Target, the halobacterial output domain-containing protein from Halobellus: MEYSPRPETVSGAVVSAVADAEDVSPLELTPLASVLDPDALDALFASDSMAIEEVRFDYEGYTVVIDDNRDVTLLE

Starting antibody Fv: VH: QVQLVQSGAEVKKPGSSVKVSCKASGGTFGTHLVSWVRQAPGQGLEWMGGILPGVVVKNYAQKFQGRVTITADESSAYMELSSLRSEDTAVYYCATWYVLDEDPYLEYWGQGTLVTVSS VL: DIQMTQSPSTLSASVGDRVTITCRASQNVKEDVAWYQQKPGKAPNLLIYKASTLHTGVPSRFSGSGSGTEFTLTISSLQPDDLATYYCQQYYKRFTFGQGTKVEVK

Folding the sequences together gives this model.
């Protein structure tokens, strides 16, 4: 079963998914902002104009995949 | 305010590839999404795809999937088009919009790069 | 894809004339339409977004209107500097441009 909580923002969902996978508090992770702009990531998914099929990036040793349903999947 | 400067004109043979660059003269793109738009001689504008620097975004126009690769770093974006044909002769523009605006209109445009594909 | 159809393709007008260009979308795009001006050899310039919002620095003789499937760009009094090709663009789903309207002087 995929991790499926739907936080208000995509960036929040990414941090939560990685924190859960690492079994740590989000405060113990490398800040997402050091990898990409979290507000820009959130803005990509707030608009239907881009028709985003998928976004991928590396974070905390995972390949983070976000699909068009805003579901976060972590790949090693 | 974003100022975009593109690489110079190129002449290419059919079957080869071209890589056009687009540089933000103020240092970085920040939170601006970079789109690529082309215009064949005497023709209209055609959107090719876009990228948010720092992430891989799967968002290319279907016509160009398989032949186009769009990449970026903090200050530069790149569009590479492979298997060139004479029909790919066009001016290629980069353009940006501030991603935190709710309307993704293309606010800033580079000067354009002429790519000529001929034998 | 959502098609954007402009009319007319070419328009001849005199300085001082009121010019109207129309753009029709193949489906409802709400107000998610922008207009661009392009002079020969230059990159496009944004004029209007969200159907009717004038971009900063654009002269007030330019105006836009419409919603749904029908949109207009109006130049209230054509100036020599307005001789250009004009494009509409929807950004409701993906991005598609109209074919353009070339404005020429009589």
């Amino acid at each position: 079963m995929e991790y499926s909580p739907r936080p208000e923002t995509v960036s929040g969902a990414v941090v939560s998914a990685v924190a859960d996978a690492e079994d740590v508090s989000p405060l113990e992770l490398t800040p997402l902002a050091s990898v990409l702009d979290p507000d820009a990531l959130d803005a990509l998914f707030a608009s239907d104009s881009m028709a985003i099929e998928e976004v991928r990036f590396d974070y905390e040793g995972y390949t983070v995949v976000i699909d068009d349903n805003r579901d976060v999947t972590l790949l090693e | 305010q974003v100022q975009l400067v593109q690489s110079g004109a190129e002449v290419k043979k059919p079957g080869s590839s071209v890589k056009v660059s687009c540089k933000a003269s103020g240092g970085t793109f920040g939170t601006h999404l970079v789109s690529w738009v082309r215009q064949a001689p005497g023709q209209g504008l055609e959107w090719m795809g876009g990228i948010l620097p720092g992430v891989v975004v799967k968002n290319y126009a279907q016509k160009f999937q398989g032949r186009v690769t769009i990449t970026a770093d903090e200050s530069s974006a790149y569009m590479e088009l492979s298997s060139l044909r004479s029909e790919d002769t066009a001016v290629y523009y980069c353009a940006t919009w501030y991603v935190l605006d709710e309307d993704p209109y293309l606010e800033y445009w580079g000067q354009g790069t002429l790519v000529t594909v001929s034998s | 894809d959502i098609q954007m159809t402009q009319s007319p393709s070419t328009l001849s007008a005199s300085v001082g004339d009121r010019v109207t260009i129309t753009c029709r979308a193949s489906q409802n795009v709400k107000e998610d339409v922008a207009w661009y001006q392009q002079k020969p050899g230059k990159a496009p310039n944004l004029l209007i977004y969200k159907a009717s919002t004038l971009h900063t620095g654009v002269p007030s003789r330019f105006s836009g209107s419409g919603s749904g499937t029908e949109f207009t760009l109006t130049i209230s009094s054509l100036q020599p500097d307005d001789l250009a090709t004009y494009y509409c663009q929807q950004y409701y789903k993906r991005f598609t441009f109209g074919q353009g309207t070339k404005v020429e002087v009589k």

The site comprised a helical stretch around Ala40 and Leu44, a loop from Ala46 to Glu54, and the strand from Val55 to Phe57. Binder residues carry H: (heavy) or L: (light) and are numbered sequentially along each chain; unprefixed residues are the target's. All structures and binding changes were computed, not measured.

## Trial 1: L:Tyr91

Glutamine was put in place of L:Tyr91 in CDR-L3, whose backbone hydrogen-bonded to Ser49. The variant was predicted to lose affinity against the starting design, the first incumbent. It could not be placed reliably, but the ring may have helped position that backbone.

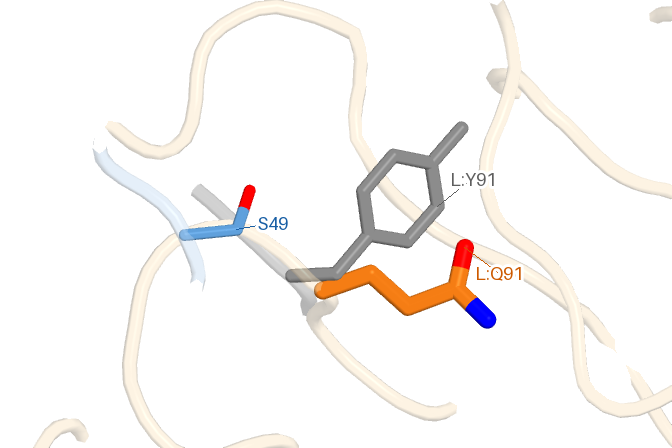
Glutamine in place of L:Tyr91 near Ser49, overlaid on the earlier pose, with the old side chain gray, the new orange and the target blue. Dashes in these pictures mark polar contacts in a single prediction; some don't hold up in repeat predictions, and the text doesn't count them.

## Trial 2: H:Val57 and L:Glu31

Threonine went in place of H:Val57, which lay against Val55 from CDR-H2, and serine in place of L:Glu31, which had no lasting contact. The computed call was that binding stayed flat. Threonine, similar to valine in shape, grazed Glu54 and Val55, while the serine stayed clear of the target.

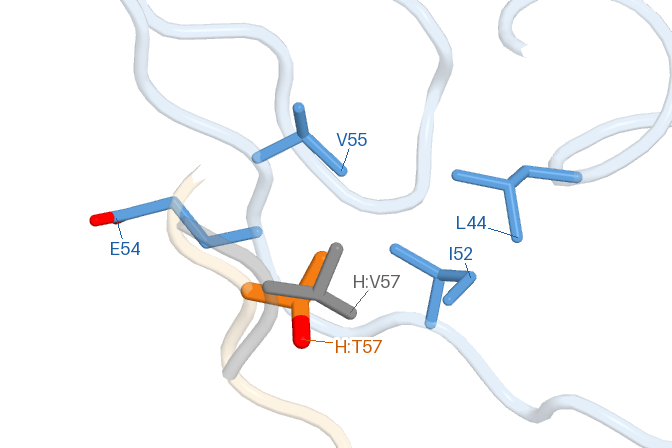
Threonine in place of H:Val57, with Leu44, Ile52, Glu54 and Val55.

## Trial 3: H:Leu52

Asparagine was tried in place of H:Leu52, a CDR-H2 residue resting on Ala40 and Leu44. The mutation was expected to weaken binding. No dependable pose emerged; a polar amide probably suited this nonpolar helix face poorly.

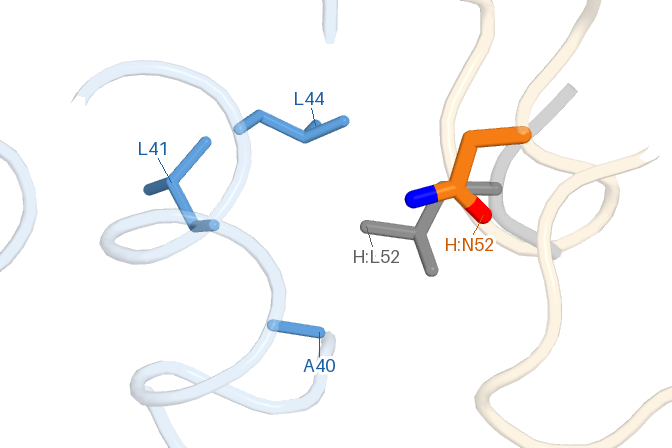
Asparagine in place of H:Leu52, with Ala40, Leu41 and Leu44.

## Trial 4: H:Pro53

Glutamine went in place of H:Pro53, which had no persistent target contact. When this was modeled, the complex was essentially unaffected. Glutamine also stayed off the target, which may explain the tolerance, although H:Leu33 lost contact with Met50.

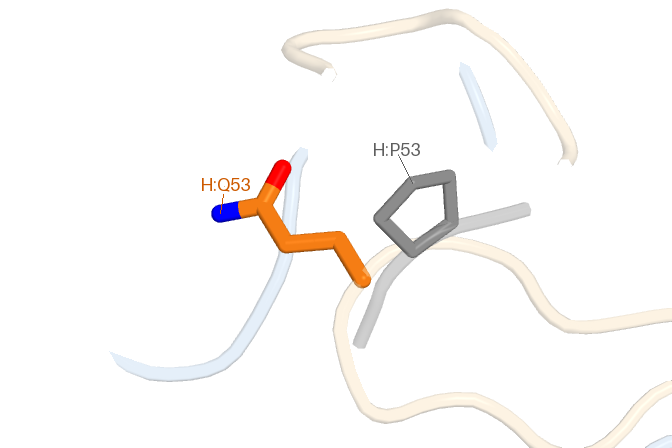
Glutamine in place of H:Pro53, with no target residue close enough to draw.

## Trial 5: H:Gly54

Serine was put in place of H:Gly54, which only brushed Phe57. Predicted binding was about the same. The pose was too uncertain to interpret, and the mutation was not kept.

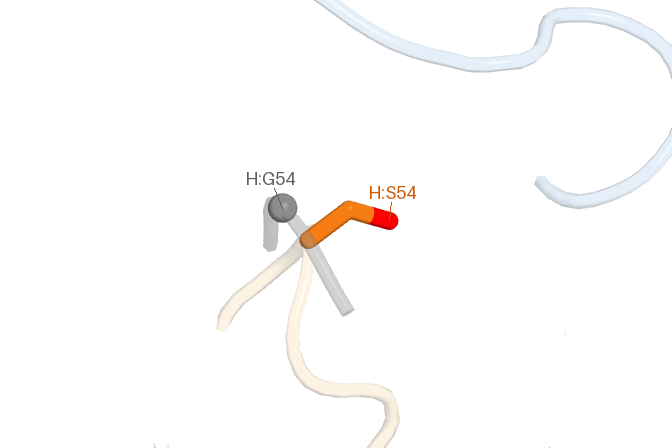
Serine in place of H:Gly54, with no target residue near enough to show.

## Trial 6: H:Leu52 and H:Asn59

Asparagine in place of H:Leu52, on Ala40 and Leu44, was paired with arginine in place of H:Asn59, which touched Met50. With both present, modeled binding appeared diminished, and the pose was unresolved. The asparagine had been unfavorable alone, so the arginine's effect remained unclear.

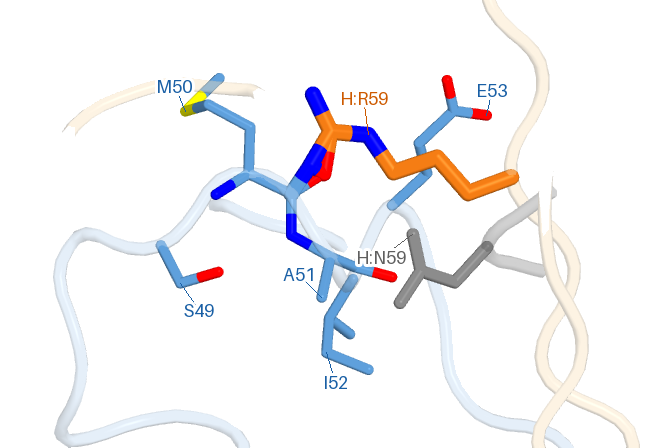
Arginine in place of H:Asn59, with the loop from Ser49 to Glu53.

## Trial 7: H:Pro104

Valine went in place of H:Pro104 in CDR-H3, which grazed Ser49. The variant lost predicted affinity and had no reliable pose. So small a contact hardly explained this; proline may instead have shaped the loop.

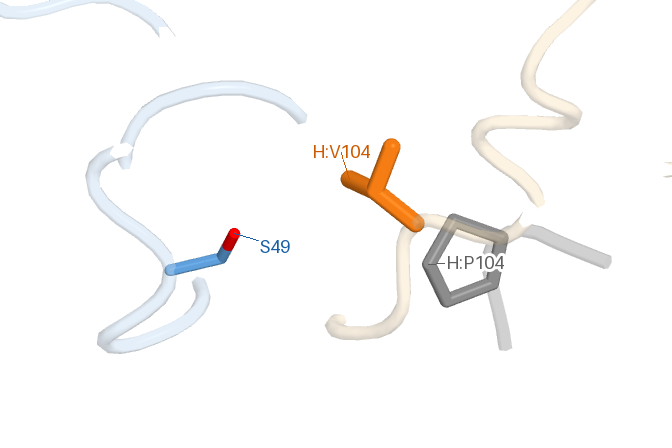
Valine in place of H:Pro104, beside Ser49.

## Trial 8: H:Gly54 and L:Asp32

Serine in place of H:Gly54, near Phe57, was combined with asparagine in place of L:Asp32, a CDR-L1 residue without lasting contact. Predicted binding went up, and this variant became the incumbent.

L:Asn32 hydrogen-bonded to Asp48 and lay against Ser49, while H:Ser54 only brushed Val35, Arg56 and Phe57. Contacts also formed with Ala51 and Ile52, and some with Asp37, Leu44 and Met50 lapsed. Exchanging a negative charge for a hydrogen-bond donor beside Asp48 plausibly helped. Serine alone had been neutral, which pointed to the asparagine, though that was never tested singly.

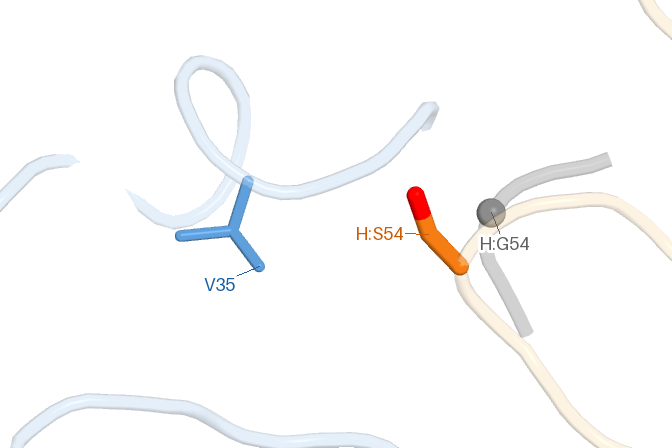
Serine in place of H:Gly54, near Val35.

## Trial 9: H:Val57

Threonine was tried alone in place of H:Val57, which now rested on Ile52. It was expected to make binding no different and was not retained. Threonine lay against Val55, and H:Ser54 gained a backbone hydrogen bond with Asp37. H:Val55 traded Leu36, Val55 and Phe57 for Ala40, so gains and losses may have canceled.

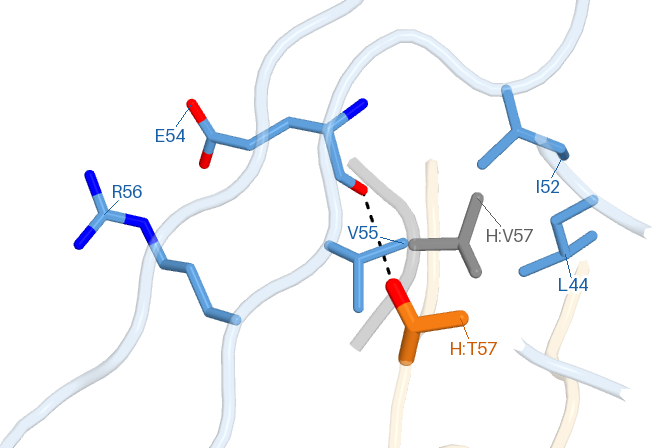
Threonine in place of H:Val57, with Leu44, Ile52 and Glu54 to Arg56.

## Trial 10: H:Val57 and H:Glu102

Glutamate went in place of H:Val57, on Ile52, and aspartate in place of H:Glu102, a CDR-H3 residue that touched Ala43 and Ala46 and made a backbone hydrogen bond to Ser47. The modeled complex was greatly destabilized, with no trustworthy pose. A new charge between nonpolar Ile52 and acidic Glu54 could have been costly, as could the aspartate's shorter reach.

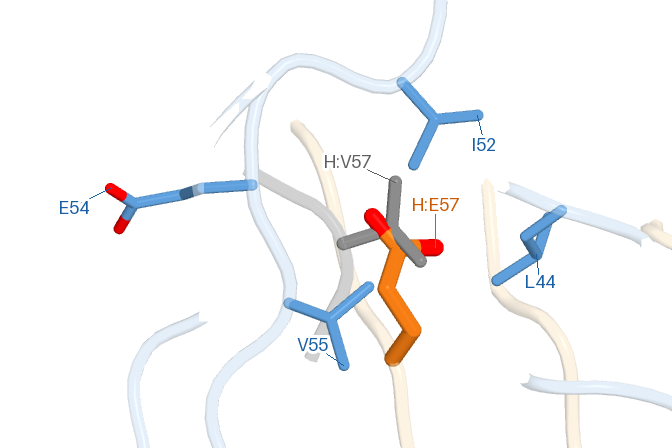
Glutamate in place of H:Val57, with Leu44, Ile52, Glu54 and Val55.

## Trial 11: H:Leu100 and H:Glu102

Valine was put in place of H:Leu100, which covered Asp39 and Ala40 from CDR-H3, and glutamine in place of H:Glu102, which met Ala43, Ala46 and Ser47. Predicted binding suffered. Valine no longer reached the target, and glutamine kept only the Ser47 bond. CDR-H2 also lost backbone hydrogen bonds with Glu54 and Arg56. Reduced coverage of the helix was a plausible cause, not assignable to either mutation.

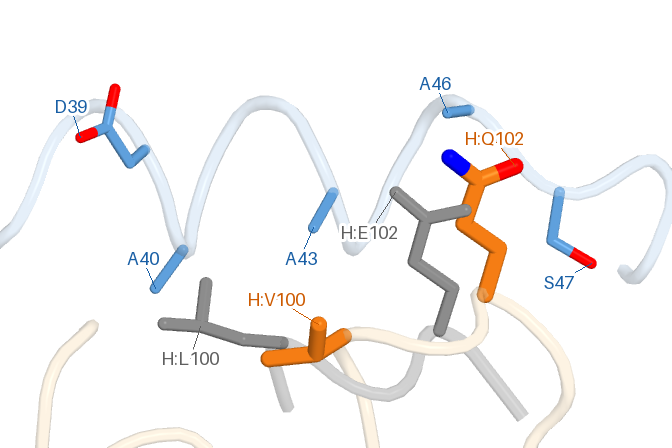
Valine in place of H:Leu100 and glutamine in place of H:Glu102, with Asp39, Ala40, Ala43, Ala46 and Ser47.

## Trial 12: H:Val57 and H:Asn59

Arginine went in place of both H:Val57, on Ile52, and H:Asn59, which touched Glu53 and hydrogen-bonded to the Ala51 backbone. Computed binding appeared sharply diminished, and the binder could not be positioned with confidence. Despite the nearby acids, two long charged side chains may have crowded this surface.

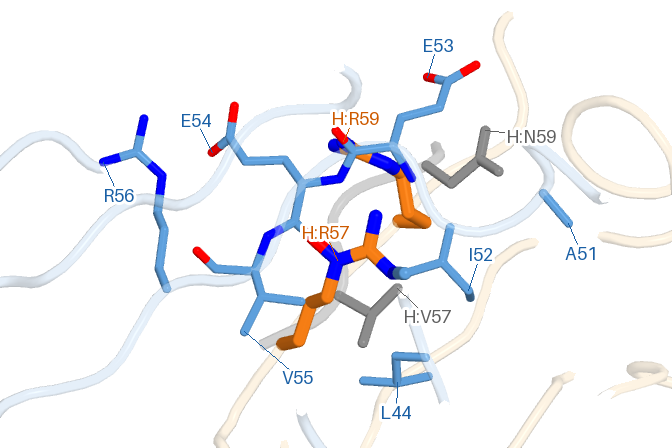
Arginine in place of H:Val57 and H:Asn59, with Leu44 and Ala51 to Arg56.

## Trial 13: H:Val99 and L:Tyr92

Tryptophan was put in place of H:Val99, which sat among Ala40, Ala43 and Leu44. Valine went in place of L:Tyr92, which lay on Met50 and made backbone hydrogen bonds with Met50 and Ala51. The variant was predicted to lose much affinity, and its pose was uncertain. Tryptophan may have been too bulky for the helix face, or valine too small to cover Met50.

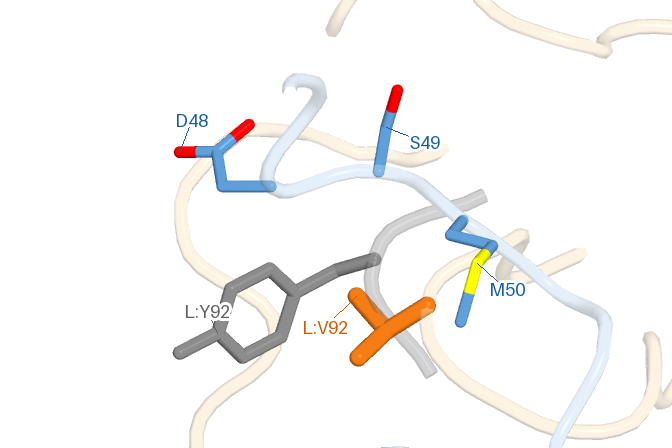
Valine in place of L:Tyr92, with Asp48, Ser49 and Met50.

## Trial 14: H:Leu33

Tyrosine went in place of H:Leu33 in CDR-H1, which just reached Leu44. The computed call was that binding rose, making this the incumbent. The larger ring rested on Ile52, probably filling space beside that hydrophobic residue. H:Leu52 regained Leu44, and H:Val55 moved from Leu36, Val55 and Phe57 onto Ala40 and Leu41.

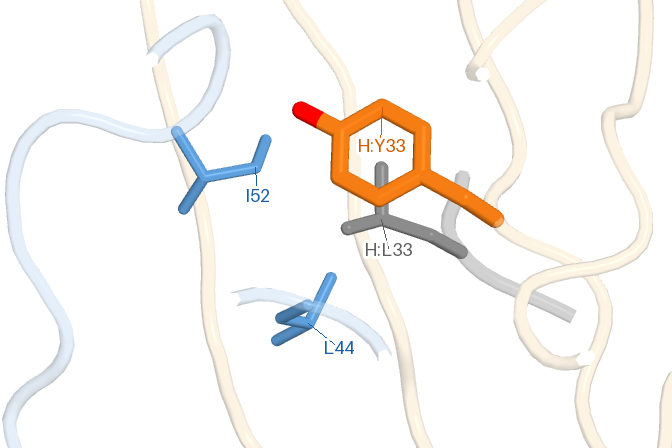
Tyrosine in place of H:Leu33, with Leu44 and Ile52.

## Trial 15: H:Glu102 and L:Lys93

Tyrosine was put in place of H:Glu102, by then touching only Ala46, and arginine in place of L:Lys93, which lay on Met50 from CDR-L3. The pair was expected to tighten binding, and both were carried forward. Tyrosine covered Ala43 and Ala46, while arginine kept Met50 and added a salt bridge with Asp68. An uncharged ring over two alanines and a guanidinium beside an acid could each have contributed.

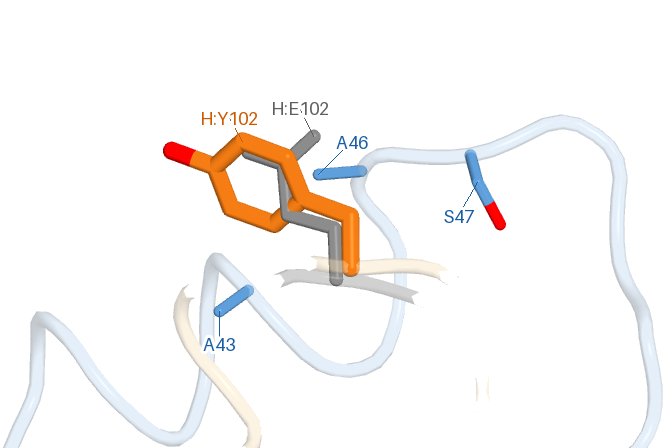
Tyrosine in place of H:Glu102, with Ala43, Ala46 and Ser47.

## Trial 16: H:Tyr33 and L:Tyr92

Phenylalanine went in place of H:Tyr33, on Ile52, and asparagine in place of L:Tyr92, which held Met50 and Ala51. When these were modeled, the complex was destabilized. The binder shifted: phenylalanine met Leu44 and Met50, and the asparagine's backbone paired with Ser49 instead. CDR-H2 lost contacts with Asp37, Ala40 and Leu41 while gaining Ile52 and Arg56. Losing either the H:Tyr33 hydroxyl or the L:Tyr92 ring could have prompted the shift.

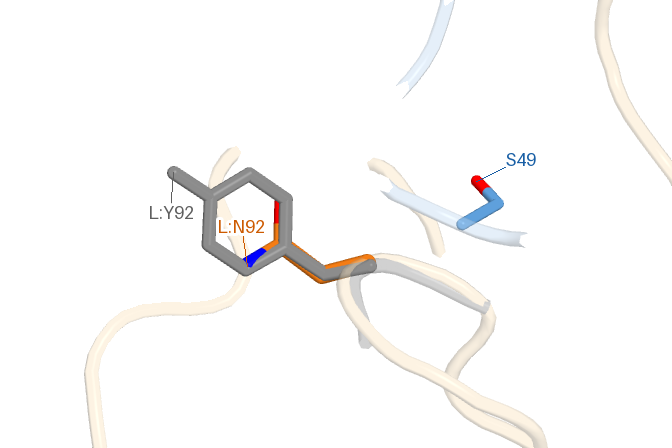
Asparagine in place of L:Tyr92 near Ser49, with the old binder overlaid on the new pose.

## Trial 17: H:Val57

Threonine was again put in place of H:Val57, which now lay against Val55. Predicted binding improved, and the variant became the incumbent. Threonine made the same contact, so the contacts did not explain the gain. Its neutrality in trials 2 and 9 suggested a dependence on the surrounding mutations.

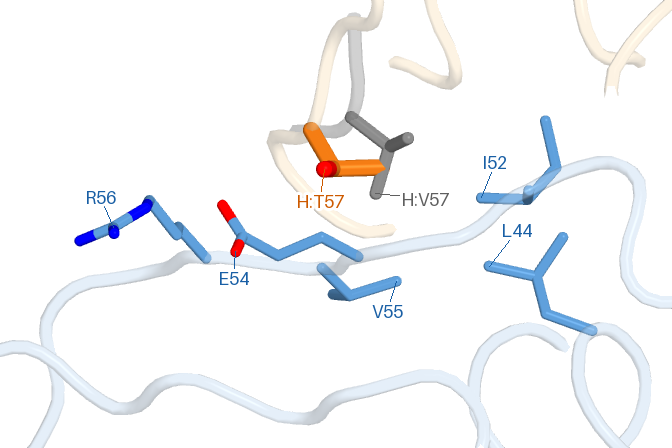
Threonine in place of H:Val57, beside Leu44, Ile52, Glu54, Val55 and Arg56.

## Trial 18: H:Leu100 and L:Tyr92

Valine went in place of H:Leu100, on Asp39, and threonine in place of L:Tyr92, on Met50 and Ala51. In their presence, modeled binding appeared greatly diminished. Valine only skimmed Ala43. Threonine kept the backbone bond with Met50 but neither the packing against it nor the Ala51 bond, and L:Asn32 left Ser49. Both smaller side chains probably left target surface uncovered.

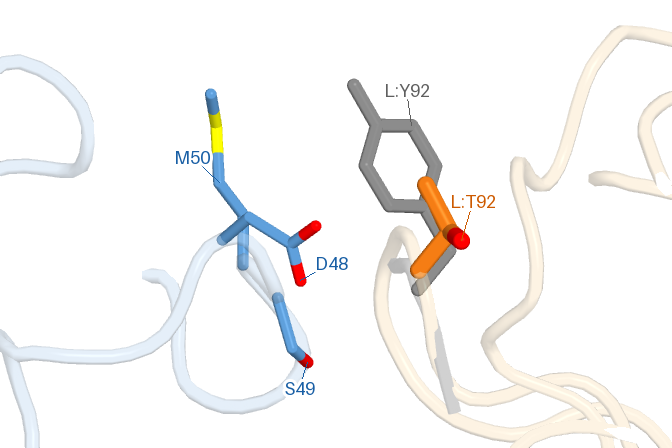
Threonine in place of L:Tyr92, with Asp48, Ser49 and Met50.

## Final design

The best design came from trial 17: VH: QVQLVQSGAEVKKPGSSVKVSCKASGGTFGTHYVSWVRQAPGQGLEWMGGILPSVVTKNYAQKFQGRVTITADESSAYMELSSLRSEDTAVYYCATWYVLDYDPYLEYWGQGTLVTVSS VL: DIQMTQSPSTLSASVGDRVTITCRASQNVKENVAWYQQKPGKAPNLLIYKASTLHTGVPSRFSGSGSGTEFTLTISSLQPDDLATYYCQQYYRRFTFGQGTKVEVK

It carried six mutations, to H:Tyr33, H:Ser54, H:Thr57, H:Tyr102, L:Asn32 and L:Arg93. It was predicted to bind far better than the start, with a confidently modeled interface.

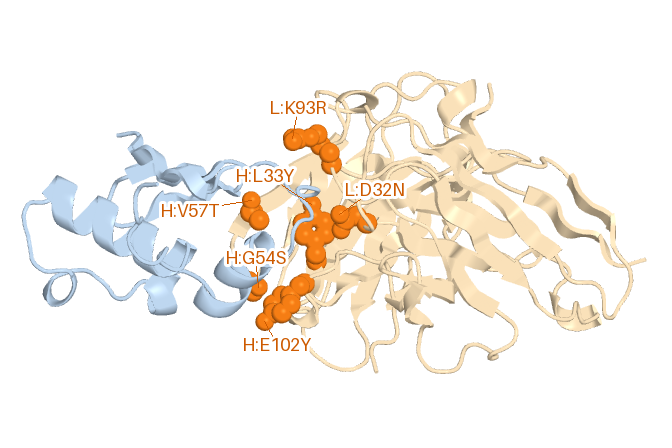
The final complex, with the target pale blue, the binder pale orange and mutated side chains as orange spheres.

## What the target favored

The predictions favored nonpolar coverage of the helix and Ile52, supplied by H:Leu52, H:Val55, H:Val99 and H:Leu100 and the rings of H:Tyr33, H:Trp97, H:Tyr102 and L:Phe95. Small, uncharged H:Thr57 suited the strand at Val55, with H:Asn59 bonding to the Glu54 backbone.

Along the target's loop, they favored backbone hydrogen bonds from L:Tyr91, L:Tyr92 and L:Arg94 to Ser49, Met50 and Ala51. The acids were met by donors and positive charges: L:Asn32 and L:Lys50 at Asp48, L:Arg93 at Glu53 and Asp68, and L:Arg94 at Glu53.

They disfavored asparagine at H:52, glutamine at L:91 and valine at H:104. Variants with a charge at H:57, arginine at H:59, tryptophan at H:99, or a smaller side chain at H:100 or L:92 also fared worse, although each of these changes was tested only alongside another mutation.